# Shaping a minibinder against an EthD family reductase

A glutamine, whose amide can both donate and accept hydrogen bonds, sits in a helix of the target, an EthD family reductase from Paenibacillus zeisoli. The binder has 64 residues. All structures and binding effects described here are computed, not measured.

Target sequence: MNVKESGVMIVLSFAYPYGDTLDPEYYMTQHIPKVKAVLASFEGSRAELRKDITPGEGPFQLTISFYFRSAEVMEQFLADPRIPDLQQDIANFYGGAPRVFTEEQVEV

Starting binder: QVKLKGASYFKALLILFRRIRREREKSGDKARRIRVYLLEANDDYFIFLVIDDNGNEKEYRIDR

Structure prediction before any mutation:
Amino acid sequence: MNVKESGVMIVLSFAYPYGDTLDPEYYMTQHIPKVKAVLASFEGSRAELRKDITPGEGPFQLTISFYFRSAEVMEQFLADPRIPDLQQDIANFYGGAPRVFTEEQVEV
Amino acid sequence: QVKLKGASYFKALLILFRRIRREREKSGDKARRIRVYLLEANDDYFIFLVIDDNGNEKEYRIDR
Repeated sequence: MNVKESGVMIVLSFAYPYGDTLDPEYYMTQHIPKVKAVLASFEGSRAELRKDITPGEGPFQLTISFYFRSAEVMEQFLADPRIPDLQQDIANFYGGAPRVFTEEQVEV
Repeated sequence: QVKLKGASYFKALLILFRRIRREREKSGDKARRIRVYLLEANDDYFIFLVIDDNGNEKEYRIDR
């Protein structure tokens, strides 16, 4: 990552526990494009999607992580006027609320 | 099964994260990881449980 010398990335993750149905086709074809459209306004930020391949072993079936240069940029992302639409859209693919984490990325 | 409703959940997360950051700047605490659990959501407020990497747990009420 060409930004590692300038600071530590802040990671905001939304993880979807097992126990509620998640519609993966809607998520990938309807929800993710909306996420990408918002993220495109935040240069230097990126998303990473991880799918659990060992069901019954981990707590989450799907996790999306956003990488920001700072907590301020993360807060600007969450303040974007398109975010309420993303939040309302969750009910279209998931029966509950995602678990939320913030983390500091550590270079190794 | 509790379903997430209303347009303000991510707005409440924003308010929560700003409040947490302000508190930690004042105390000098440099929490690197926090976990956020939604405990209650209704028409009037959200209750979040926040657990940090030092093992501190705190509930936050964010009014809608």

That glutamine is Q87, in a site built from helices, strands and loops. Each design alters the template, meaning the best binder so far. The starting template has no reliably predicted binding position.

## The binder's opening loop and helix

What do L to Y at loop position 4 and L to F at helix position 14 do? Neither leucine has established contacts.

Result: Predicted affinity is lower. With these larger rings the binder still finds no settled position.

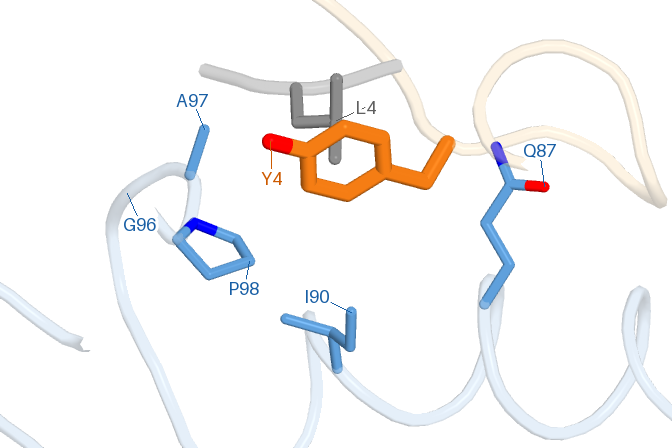
L to Y at position 4 near target Q87, I90 and P98, with the old binder overlaid on the new pose, old side chain gray, new orange and target residues blue. Throughout, dashed lines are the polar contacts of just the one model drawn; some don't hold up in repeat predictions, and the text doesn't count them.

What about Q to N at loop position 1 with L to A at position 14, both without known partners?

Result: The design underperforms in silico. Its placement is uncertain too, so contacts offer no explanation.

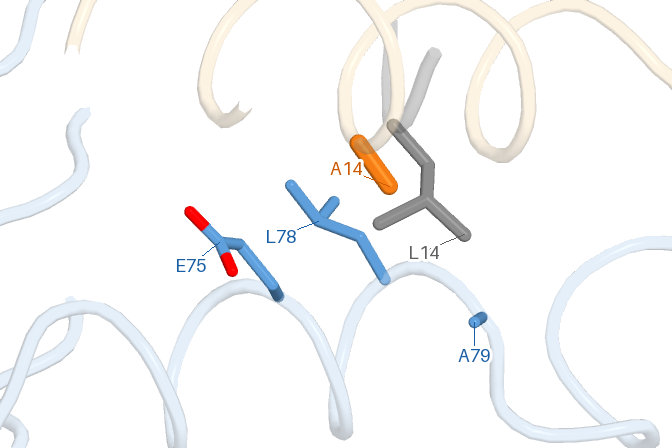
L to A at position 14, with target E75, L78 and A79.

How do L to F at position 4 and F to I at helix position 10 fare, again without contacts to go on?

Result: The pair is predicted to be about neutral, and the template stays. With neither binder reliably placed, this says little about either position.

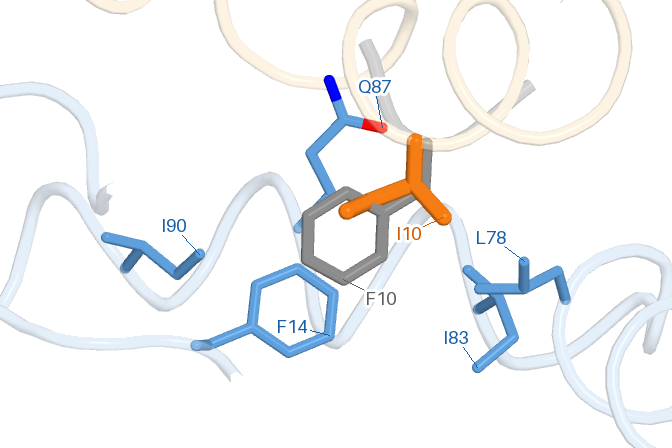
F to I at position 10, with target F14, I83, Q87 and I90.

What follows from L to K at position 14 and R to I at position 18, two helix residues with no assigned partners?

Result: Moving the positive charge this way is predicted to be harmful. The binding position remains unresolved.

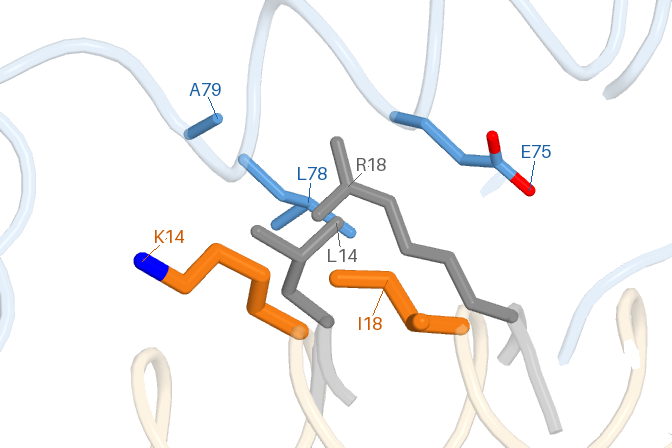
L to K at position 14 and R to I at position 18, with target E75, L78 and A79.

And A to V at loop position 7 with F to I at helix position 17, whose contacts are also unknown?

Result: Predicted affinity falls, and no dependable complex emerges to show why.

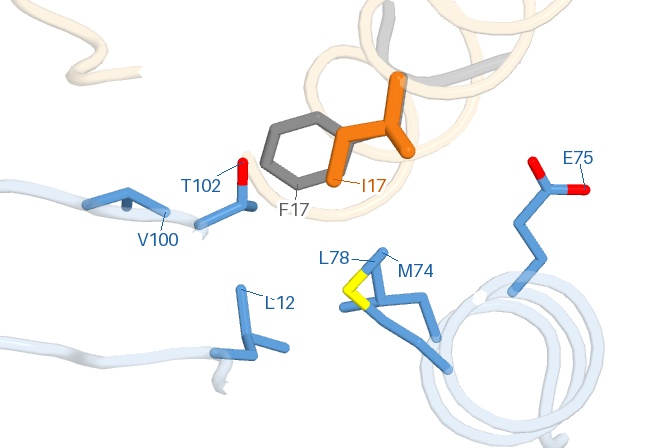
F to I at position 17, with target L12, M74, L78 and T102.

## The binder's strand and its neighbours

What happens with S to L at loop position 8 and R to E at strand position 35? Neither old residue has a defined partner.

Result: The design outperforms by a wide margin in silico and becomes the template, now with a credible binding position. The backbone of L8 hydrogen-bonds to target Q87, while E35 lies against target R99 and F101 and forms a salt bridge with R99. Replacing a like charge with an opposite one plausibly helps, though the leucine may share the credit.

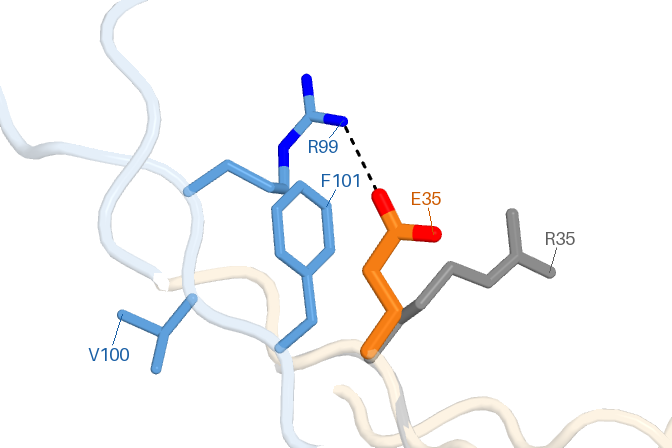
R to E at position 35, with target R99, V100 and F101.

What of F to H at position 10 and L to I at position 14? F10 rests against target F14, I83, Q87 and I90, and L14 against target E75, L78 and A79.

Result: Predicted affinity is lower. H10 touches I83 and P84 and bonds to Q87 through its backbone, but loses target F14 and I90; I14 loses E75. The polar ring may suit this greasy patch poorly.

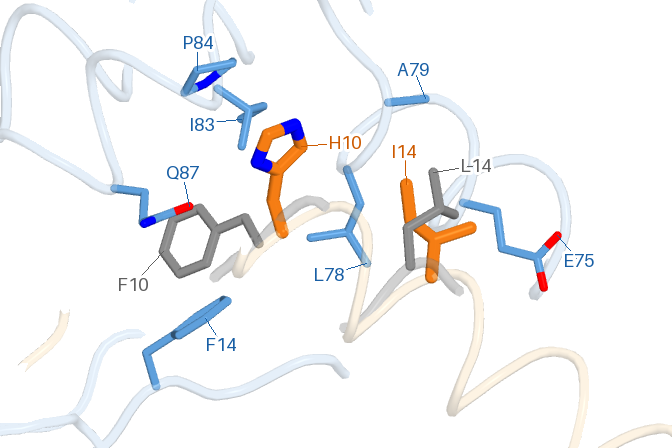
F to H at position 10 and L to I at position 14, with target F14, L78, I83 and Q87.

How does G to M at loop position 6 combine with L to M at position 14? The glycine backbone bonds to target Q87, and the leucine meets E75, L78 and A79.

Result: The pair is predicted to be very harmful. Both methionines keep those contacts, but binder L4 leaves target I90 and A97, and binder A7 leaves Q88. The loop may need glycine's flexibility.

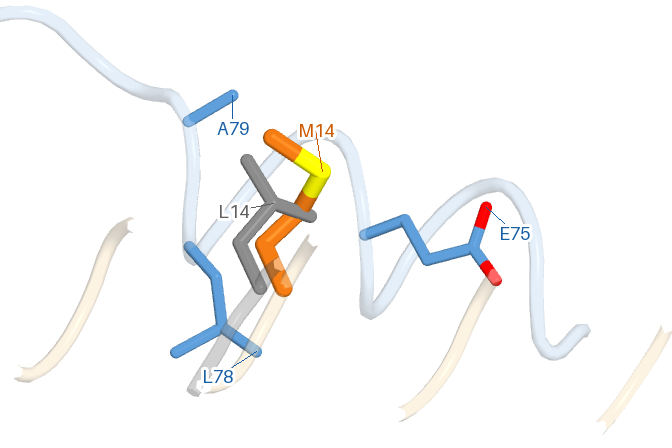
L to M at position 14, with target E75, L78 and A79.

What comes of R to N at loop position 32 and E to F at position 35? R32 pairs backbones with target E104, and E35 holds the salt bridge to R99.

Result: Predicted affinity drops sharply. N32 keeps the backbone bond, but F35 touches only target F101. The missing charge pair is a likely cost.

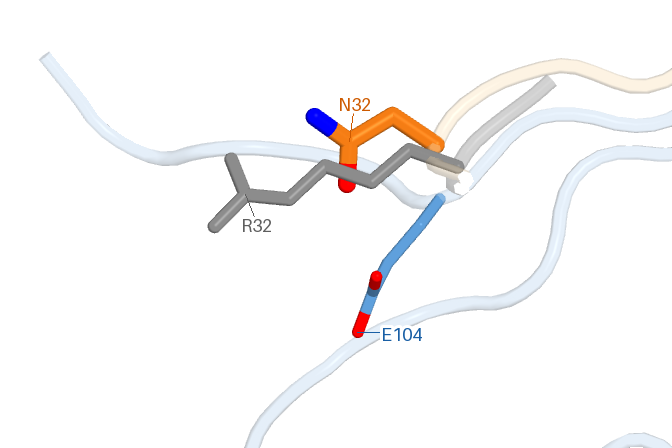
R to N at position 32, with target E104.

What about L to M at position 14 with F to Q at position 17? L14 contacts target E75, L78 and A79, while F17 covers target L12, M74, L78 and T102.

Result: The design underperforms badly in silico. M14 keeps its partners; Q17 retains M74 and hydrogen-bonds to T102 but gives up both leucines. One polar bond probably cannot replace the ring's hydrophobic cover.

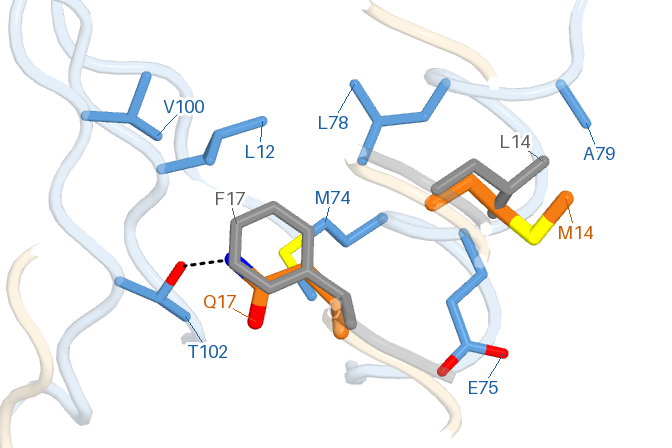
F to Q at position 17 and L to M at position 14, with target L12, M74, L78 and T102.

How do I to Y at position 34 and Y to F at position 37 affect the strand? I34 pairs backbones with target T102, and Y37 leans on target R99.

Result: The substitutions are predicted to be helpful and enter the template. Both contacts persist, binder F17 reaches target V100, and binder R24 gains a salt bridge with target E104. The benefit may be indirect and cannot be assigned to either substitution.

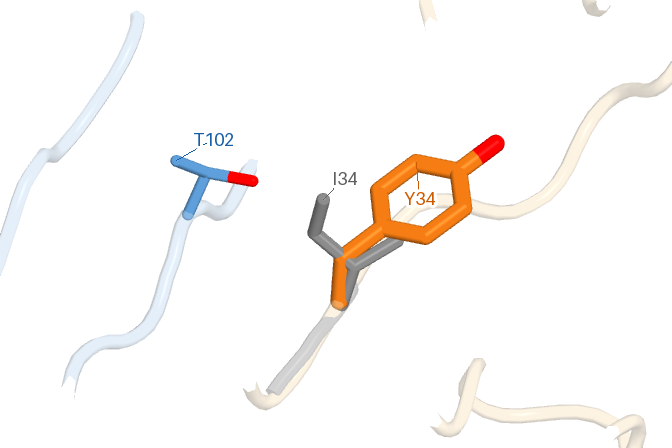
I to Y at position 34, with target T102.

## Along the binder's loops and helix face

What do Y to A at loop position 9 and F to Y at position 37 do? Y9 packs against target Q87, bonds to it through the backbone, and hydrogen-bonds to the backbone of target P98. F37 touches R99.

Result: Predicted affinity is much lower. Y37 still meets R99, but A9 only grazes Q87. Losing the tyrosine's bulk and hydroxyl probably matters, despite new target contacts from binder L8 and L13.

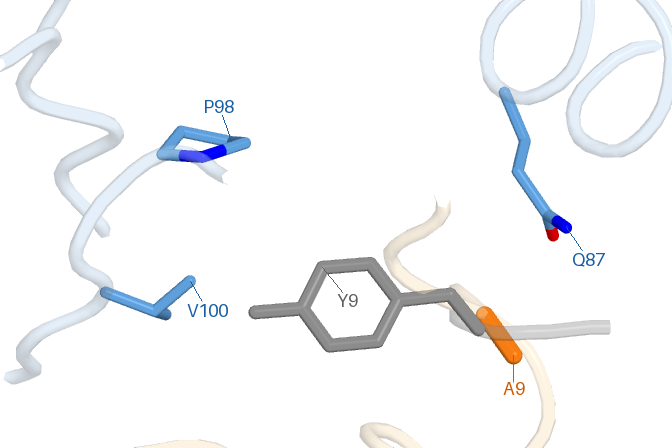
Y to A at position 9, with target Q87, P98 and V100.

What follows from F to R at position 10 and E to K at position 35? F10 sits among target F14, I83, Q87 and I90, and E35 pairs with R99.

Result: This is predicted to be severely harmful, and the binder no longer has a reliable position. A charge in the hydrophobic patch and a lysine facing R99 could each be responsible.

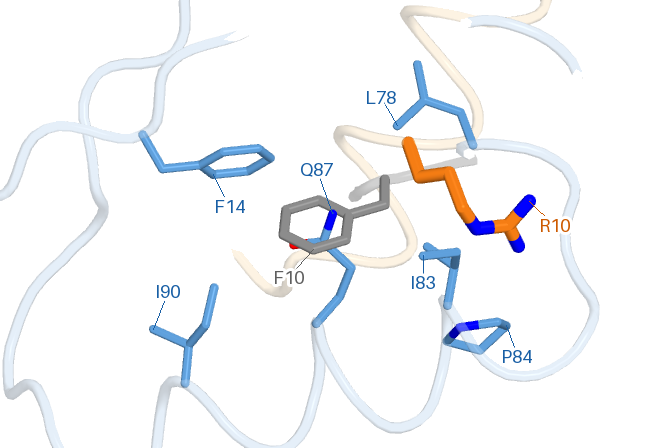
F to R at position 10, with target F14, I83, Q87 and I90.

How do Q to M at position 1 and R to D at helix position 21 fare? Q1 touches target G96; R21 touches target A71 and forms salt bridges with E72 and E75.

Result: The design underperforms in silico. M1 meets target D20 instead, and D21 makes no lasting contact, plausibly because the glutamates repel it.

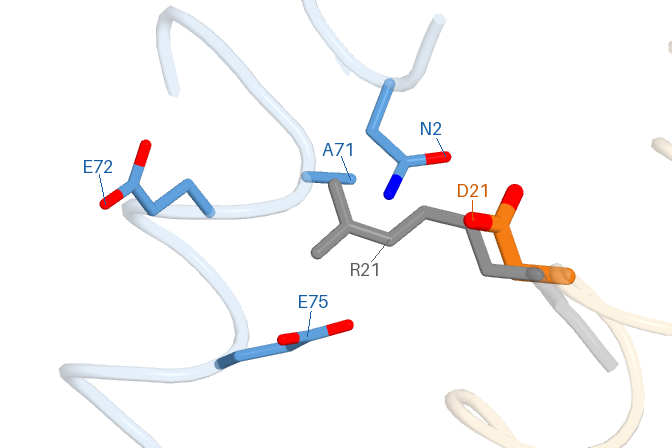
R to D at position 21, with target A71, E72 and E75.

What about L to A at position 14 with R to K at helix position 24? L14 lies on target E75, L78 and A79, and R24 bridges to E104.

Result: Predicted affinity is higher, and this becomes the template. A14 keeps all three partners and K24 keeps the salt bridge. Binder A7 gains a backbone bond to Q87 and L8 settles against Q87 and Q88, although Y9 loses its bond to P98. Alanine may let the helix reseat, but it also appeared in an earlier losing design, so any benefit probably depends on context.

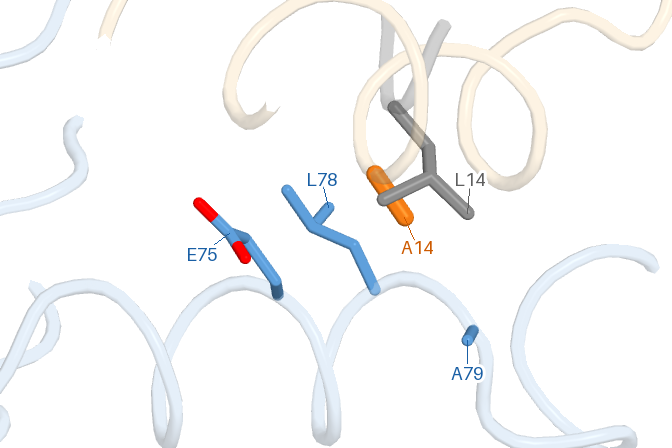
L to A at position 14, with target E75, L78 and A79.

What happens with L to N at position 8 and V to I at strand position 36? L8 rests on target Q87 and Q88, and V36 pairs backbones with target V100.

Result: A large loss of affinity is predicted. I36 keeps the pairing and adds packing on V100, but N8 hardly reaches Q87, and binder A7 loses its bond there. Leucine may help seat the loop.

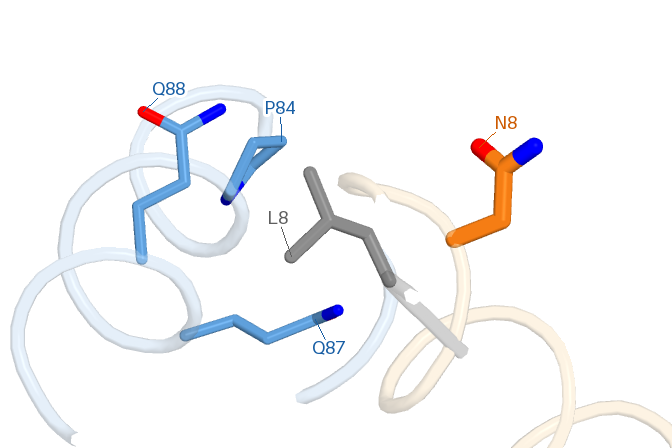
L to N at position 8, with target P84, Q87 and Q88.

What of K to A at position 24 and A to V at loop position 31? K24 bridges to target E104, which A31 only brushes.

Result: The pair is predicted to be strongly harmful. Neither new residue holds a contact, and binder L8 slips off Q87 and Q88. The lost salt bridge is a plausible cause, though valine may contribute.

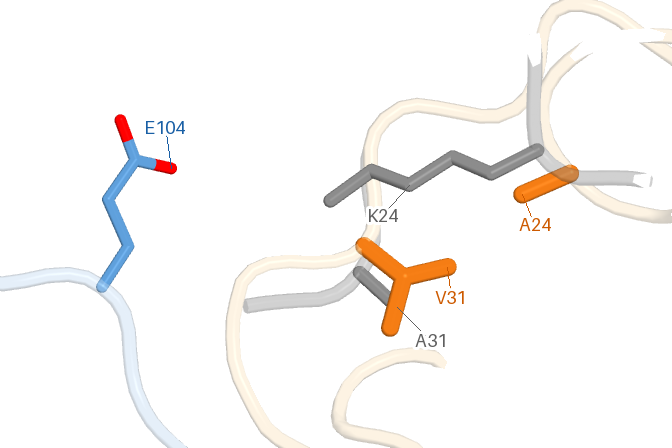
K to A at position 24 and A to V at position 31, with target E104.

How do L to M at position 8 and F to M at position 10 compare with the template? L8 touches target Q87 and Q88; F10 touches target F14, Q87 and I90, with a backbone bond to Q87.

Result: The design falls far short in silico. M8 has no stable partner. M10 keeps target F14 and Q87 and adds L78 and I83, but loses I90 and the backbone bond. Shape seems to matter here as well as hydrophobicity.

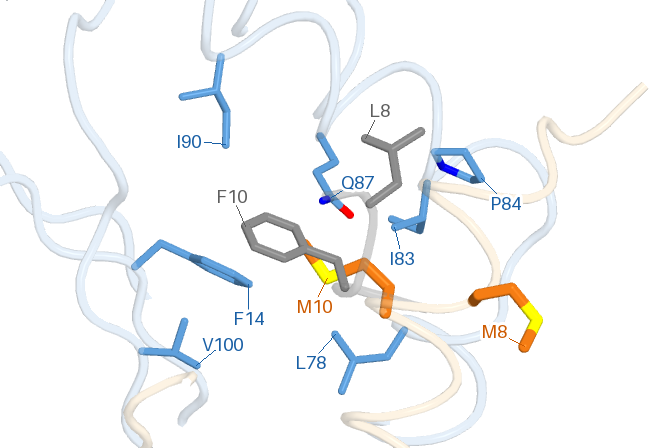
F to M at position 10 and L to M at position 8, with target F14, L78, I83 and Q87.

## The whole interface

The best design carries L8, A14, K24, Y34, E35 and F37 as its changes. It far outperforms the starting binder in silico, with a confidently modelled interface.

Final binder: QVKLKGALYFKALAILFRRIRREKEKSGDKARRYEVFLLEANDDYFIFLVIDDNGNEKEYRIDR

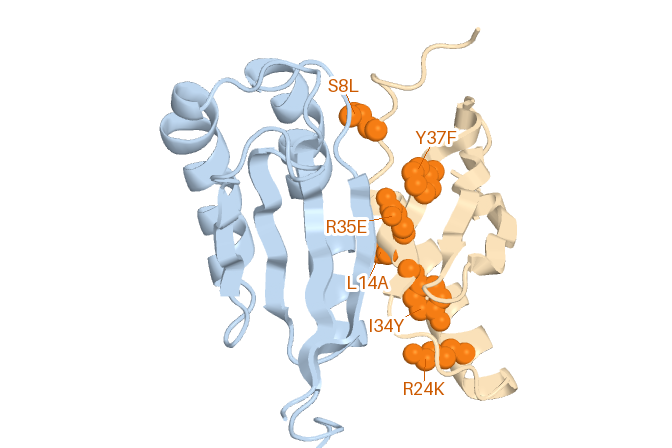
The final complex, with the target pale blue, the binder pale orange and side chains that differ from the start as orange spheres.

Since every design changes two residues, preferences at single positions are inferences. Around target Q87, the predictions favor a loop that offers backbone hydrogen bonds from binder positions 7, 9 and 10, with G6, L8 and Y9 retained. On the helix they favor phenylalanine at 10 against target F14 and I90, phenylalanine at 17 against M74 and L78, and, alongside K24, alanine at 14. Positive side chains at 18, 21 and 24 meet target E75 and E104.

Binder positions 32, 34 and 36 pair backbones with target E104, T102 and V100. Beside them, binder R33 bridges to target E103, and the predictions favor glutamate at 35 facing R99, with aromatic rings at 34 and 37. They disfavor polar replacements for the helix phenylalanines, asparagine or methionine at 8, an acid at 21, and loss of the charge pairs at 24 and 35.